Student: What is the starting design, and how does it sit? The target is a bacterial Trm112 family protein: MINEELLNIIVCPETKQDLVIAESNIVEKINTLIENGELLNRSKQKVTEKIDGGLIQKDDRKYLYPIRDEIPILLIDESIALEGVL

The binder is a 64-residue minibinder: SDKFKELMDAFRKKYGDKMADEFYDLFGDEHEKAKKELDENEDDEELNSKFIKFMEEWHDRKNS

Structure prediction before any mutation:
């Protein structure tokens, strides 16, 4: 894993707000949607790979940026809307 | 140690100023903390490798 210290420094590429590590229940729900073929990212592409974790906007809590293989995927187009996931 | 600068300079040389500046902006106003973390752990080969992969994958996905 890129260590927790670096993850705590990184900001949302869209709004520049702080990001926080997603709780496991959110990650599990997203992975269930991925397994069922029901999840689209912000670019409307079907998400087919499960995530190992995520970074969520601290203040807005609208979008999650995936973490896969210990690498954060900090791209707006690949982010996941949390509306309807919780 | 100047590990953070070394990695950012290599990225900038490889991909240009625009991409390097955009990647740098991912750290917001906390650039000094990112620099400190990498510089103080310059001998951590796993951290260095993962940071390089983070930079390379970010660039590849952004431009795909």
């Amino acid at each position: 894993m890129i260590n927790e210290e670096l993850l705590n420094i990184i900001v949302c590429p869209e709004t520049k707000q702080d990001l926080v590590i997603a709780e496991s229940n959110i990650v599990e729900k997203i992975n269930t949607l991925i397994e069922n073929g029901e999840l689209l990212n912000r670019s409307k592409q079907k998400v087919t790979e499960k995530i190992d974790g995520g970074l969520i906007q601290k203040d807005d809590r609208k979008y999650l940026y995936p973490i896969r293989d210990e690498i954060p995927i900090l791209l707006i187009d690949e982010s996941i809307a949390l509306e309807g996931v919780l | 140690s100047d590990k953070f600068k070394e990695l950012m300079d290599a990225f900038r040389k490889k991909y240009g100023d625009k991409m390097a500046d955009e990647f740098y902006d991912l750290f917001g106003d906390e650039h000094e903390k990112a620099k400190k973390e990498l510089d103080e752990n310059e001998d951590d080969e796993e951290l260095n490798s993962k940071f390089i992969k983070f930079m390379e994958e970010w660039h590849d996905r952004k431009n795909s």

Tutor: Its helices 2 and 3 meet the target's Ile9, Ile10, Val11 and Pro13, while helix 4 lies along target residues Ile71 to Leu75, flanked by salt bridges to the target's Glu70 and Glu78. Every structure and outcome here comes from a computed model of the interface, with nothing measured.

Student: With that design as the baseline, what does the binder mutation Phe27→Leu do?

Tutor: It ranks about the same. Phenylalanine rests against the target's Ile9 and Ile10, whereas leucine only grazes Ile9 and Val11. The binder shifts, trading a backbone hydrogen bond with target Val11 for one with Lys16, so gains and losses may cancel. The baseline stays.

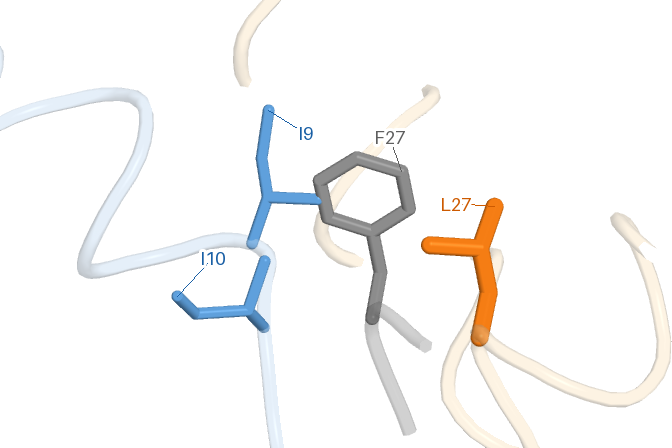
Phe27→Leu, with the old side chain gray, the new one orange, and target Ile9 and Ile10 blue. In every panel, a dashed line is a polar contact in that particular model; the text follows the consensus of the predictions, so the two can differ.

Student: And Glu30→Ile?

Tutor: That ranks lower. The side chain's contact moves from target Ile9 to Ile10, and the shifted binder loses its backbone bond to target Val11. Extra hydrophobicity here seems insufficient.

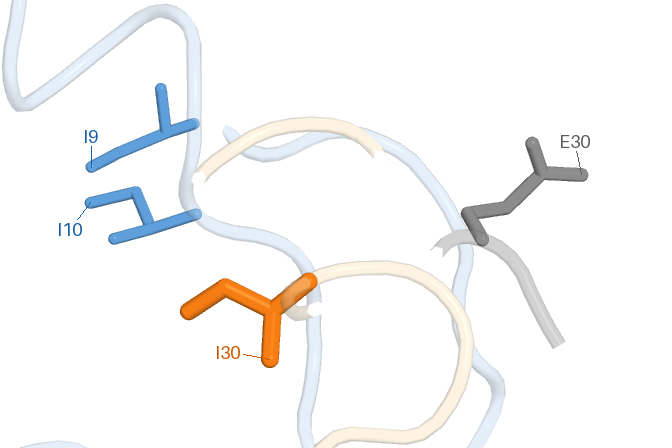
Glu30→Ile near target Ile9 and Ile10, with the old binder laid onto the new pose.

Student: What about Glu37→Lys?

Tutor: It comes out behind in the prediction. Lysine forms a salt bridge with target Glu5 but gives up glutamate's hydrogen bond to Asn3 and contact with Leu6. The new charge pair apparently cannot repay the losses.

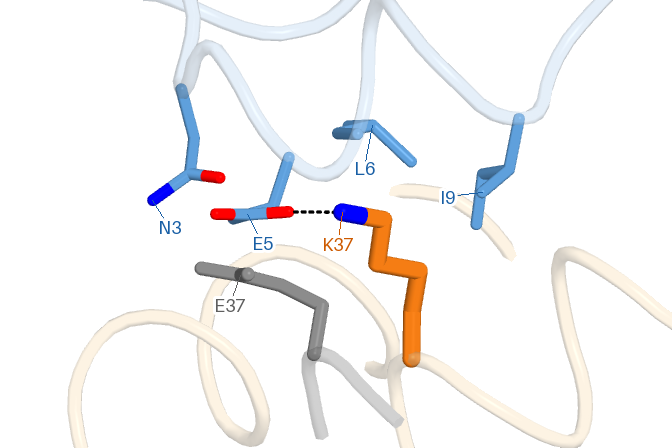
Glu37→Lys beside target Asn3, Glu5, Leu6 and Ile9.

Student: How does Phe27→Leu/Glu30→Lys fare?

Tutor: It ranks higher and becomes the baseline. Lys30 keeps the contact with target Ile9, adds Val11 and forms a salt bridge with Asp18, while Leu27 only brushes the target. Since Leu27 alone made little difference, the gain probably comes from lysine, at least in this pairing. Its long carbon chain can cover hydrophobic residues while its charged tip reaches the acid.

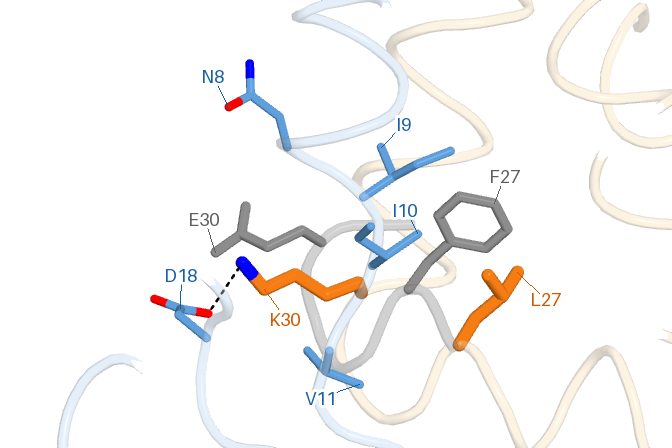
Phe27→Leu/Glu30→Lys with target Ile9, Ile10, Val11 and Asp18.

Student: From there, Leu26→Phe?

Tutor: The modelled interface deteriorates sharply. Leucine sits against target Pro13, and with phenylalanine the binder has no reliable placement. The ring may be too bulky.

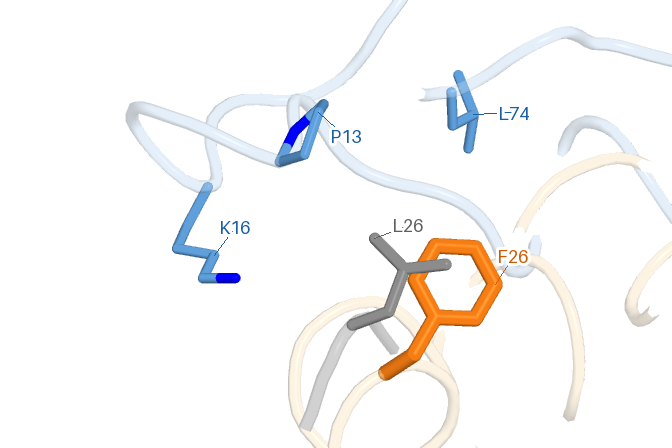
Leu26→Phe laid onto the earlier pose, near target Pro13, Lys16 and Leu74.

Student: And Leu27→Tyr/Lys62→Tyr?

Tutor: This variant ranks far worse. Leu27 lightly touches target Ile9 and Val11, as Lys62 does target Leu75. With both tyrosines the pose is uncertain, and neither can be blamed alone.

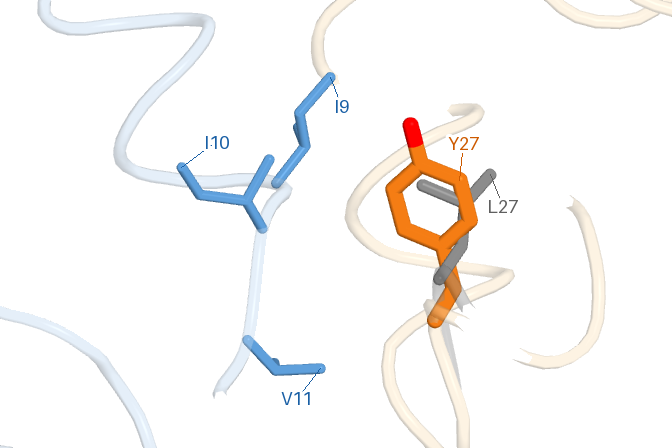
Leu27→Tyr beside target Ile9, Ile10 and Val11.

Student: What happens with Glu37→Phe?

Tutor: It falls far behind. Glutamate lies against target Ile9 in this baseline. A large, rigid ring may not fit there, though the model gives no dependable pose to check.

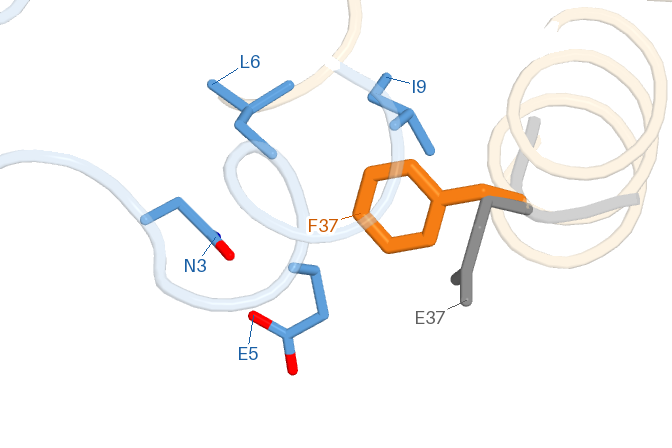
Glu37→Phe near target Asn3, Glu5, Leu6 and Ile9.

Student: And Trp58→Phe?

Tutor: It ranks much lower. Tryptophan covers target Leu75, and the variant has no convincing placement. Perhaps the smaller ring offers too little surface.

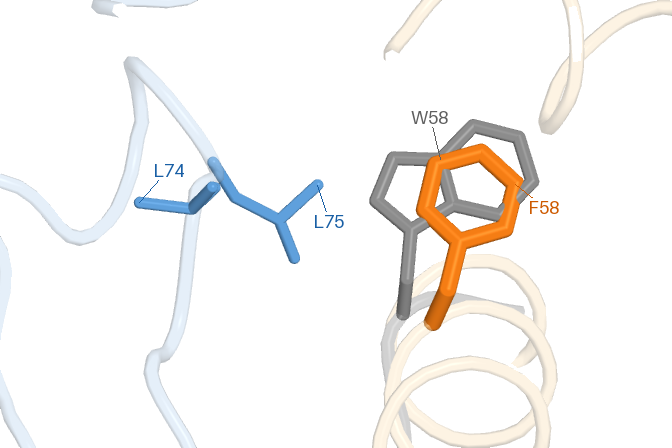
Trp58→Phe with target Leu74 and Leu75.

Student: What about Trp58→Phe/Arg61→Lys?

Tutor: That also ranks far lower, with an unresolved pose. Arg61 lies across target Ile73 and Leu75 and pairs with Glu78. Because Phe58 alone is already so costly, lysine's effect cannot be separated.

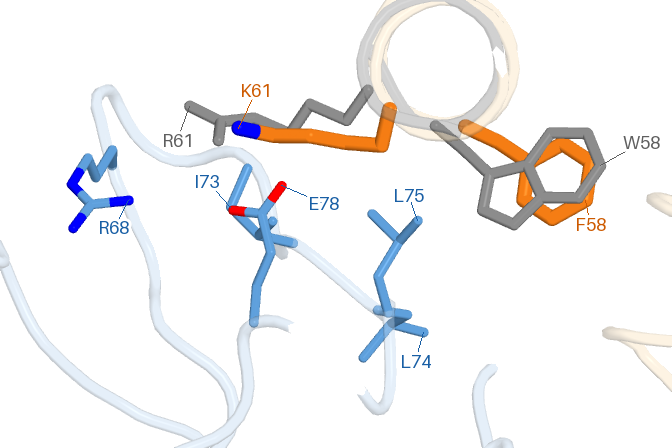
Trp58→Phe/Arg61→Lys laid onto the earlier pose, near target Arg68, Ile73, Leu75 and Glu78.

Student: How does Leu26→Asn do?

Tutor: It comes out far behind, and the model cannot place it reliably. A polar amide probably replaces leucine poorly against target Pro13. Taken with phenylalanine, this suggests that both shape and hydrophobicity matter.

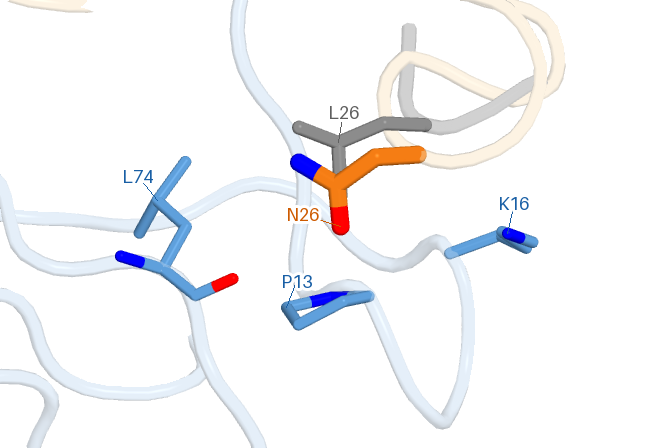
Leu26→Asn beside target Pro13, Lys16 and Leu74.

Student: And Lys50→Leu?

Tutor: The modelled interface deteriorates badly. Lysine forms a salt bridge with target Glu70, which leucine cannot do. That loss is a plausible cause, although the new pose is too doubtful to read.

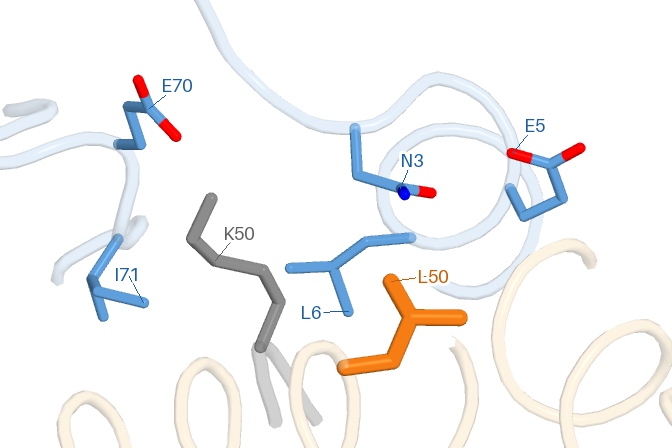
Lys50→Leu laid onto the earlier pose, near target Leu6, Glu70 and Ile71.

Student: What does Leu47→Ala do?

Tutor: It ranks much worse, leaving no trustworthy pose. Leucine leans on target Glu5, and alanine's methyl group may be too short to fill that space.

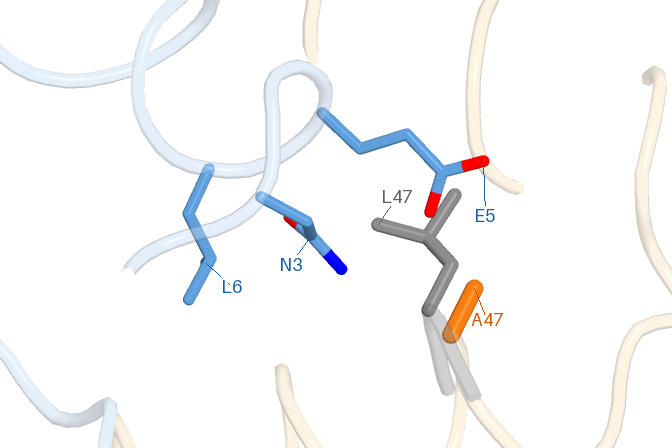
Leu47→Ala near target Asn3, Glu5 and Leu6.

Student: And Leu47→His?

Tutor: It too lands far behind, with its placement unclear. Histidine has bulk, but its flat, polar ring seems a poor substitute for leucine beside target Glu5.

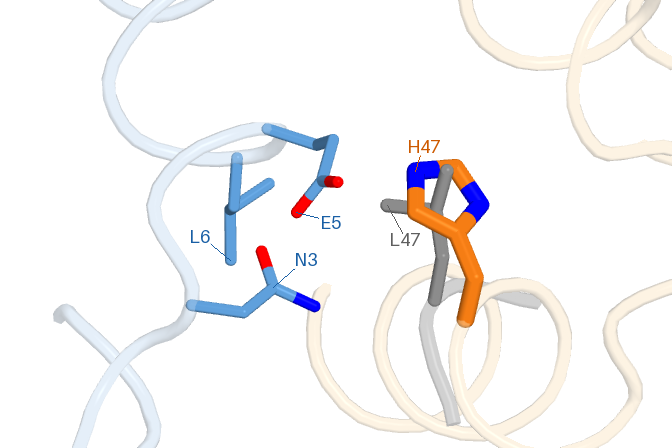
Leu47→His near target Asn3, Glu5 and Leu6.

Student: What about Leu47→Lys?

Tutor: It ranks lower, though less severely. Lysine keeps the contact with target Glu5 and adds a salt bridge, but packing against target Ile9 and Glu70 thins elsewhere. Its carbon chain may partly imitate leucine, which remains preferred.

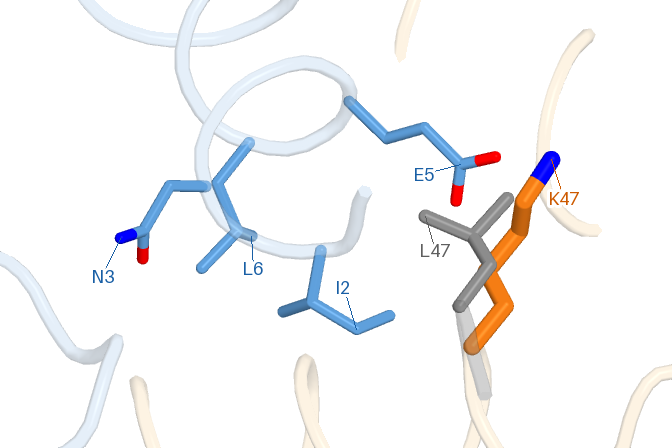
Leu47→Lys with target Ile2, Asn3, Glu5 and Leu6.

Student: How does Glu37→Val fare?

Tutor: The modelled interface improves, and Val37 joins the baseline. Valine touches target Glu5 as well as Ile9, and binder Asp44 no longer sits close to the like-charged Glu5. A compact, uncharged side chain seems to suit this spot better than a charged or aromatic one.

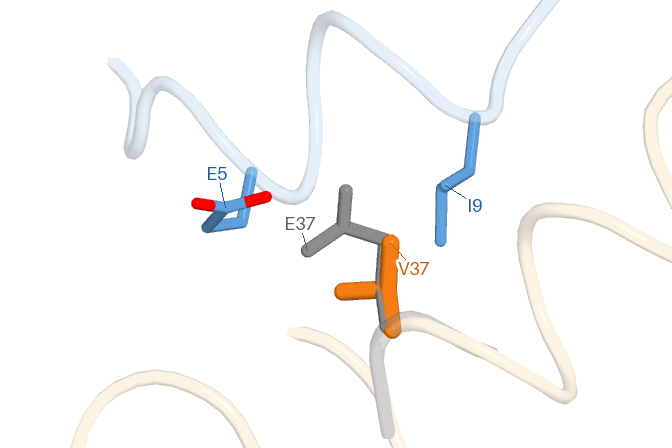
Glu37→Val beside target Glu5 and Ile9.

Student: And Lys33→Phe?

Tutor: It ranks far worse. Lysine only skims target Asn8 and Ile9, whereas phenylalanine presses on both, and binder Lys30 gains a hydrogen bond to that asparagine's backbone. The contacts don't explain the drop.

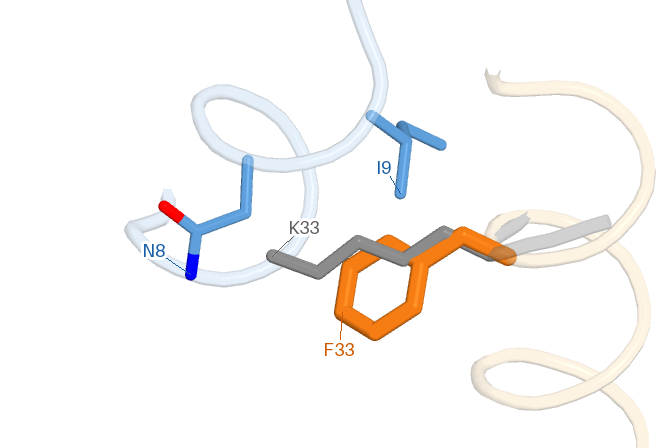
Lys33→Phe with target Asn8 and Ile9.

Student: What happens with Glu57→Thr?

Tutor: It comes out ahead in the prediction and is carried forward. Glutamate touches target Ile71 and Ile73, threonine only Ile71. Removing a charge from beside these hydrophobic residues may help, but the contacts alone show no reason for the gain.

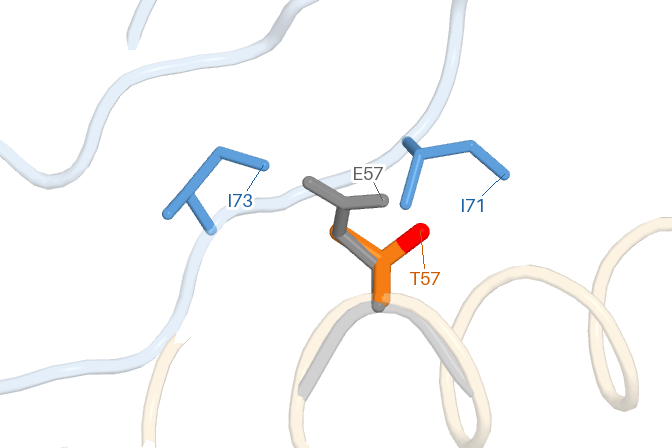
Glu57→Thr beside target Ile71 and Ile73.

Student: And Asp25→Glu/Trp58→Phe?

Tutor: The pair ranks lower. Position 25 keeps its backbone hydrogen bond with target Lys16, and Phe58 still meets target Leu75. The smaller ring is suspect given its earlier result, but neither mutation is isolated on this baseline.

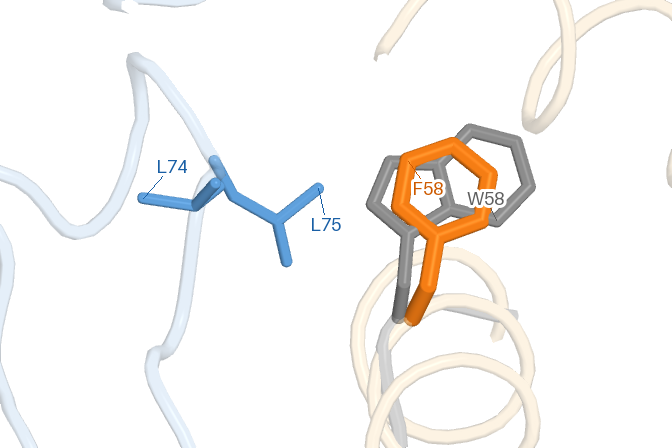
Trp58→Phe near target Leu74 and Leu75.

Student: What does Val37→Ile do?

Tutor: It comes out about level, so valine stays. Both contact target Glu5 and Ile9, suggesting room for an extra carbon but no reward for it.

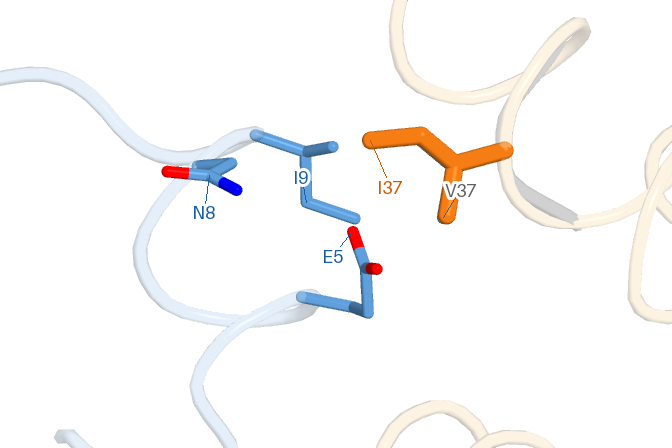
Val37→Ile with target Glu5, Asn8 and Ile9.

Student: Which design is best overall?

Tutor: The one carrying Phe27→Leu/Glu30→Lys/Glu37→Val/Glu57→Thr, which ranks far above the start and has a confidently predicted interface: SDKFKELMDAFRKKYGDKMADEFYDLLGDKHEKAKKVLDENEDDEELNSKFIKFMETWHDRKNS

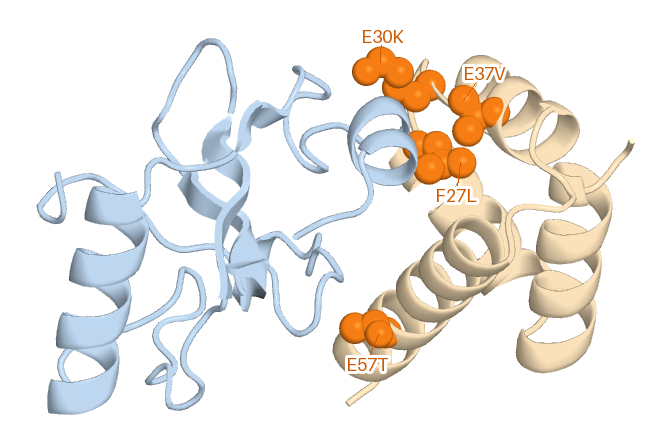
The final complex, with the target pale blue, the binder pale orange and the side chains that differ from the start as orange spheres.

Student: So what does this target want from a binder?

Tutor: The predictions favor hydrophobic contact along two stretches, with salt bridges at the edges. Around target Glu5 to Pro13, they prefer leucine at binder positions 26 and 47, valine or isoleucine at 37, and lysine at 30, alongside Leu27, to reach target Asp18.

Along the target's Glu70 to Glu78, binder Phe54 and Trp58 supply aromatic surface, though Phe54 is never varied. Binder Lys50 and Arg61 pair with the acids at either end, and threonine is preferred to glutamate at 57.

The predictions disfavor phenylalanine at 26, 33 or 37, polar replacements for Leu26 or Leu47, smaller side chains at 47 or 58, and leucine in place of Lys50. They also count against lysines at 37 or 47, even though each forms a salt bridge with target Glu5.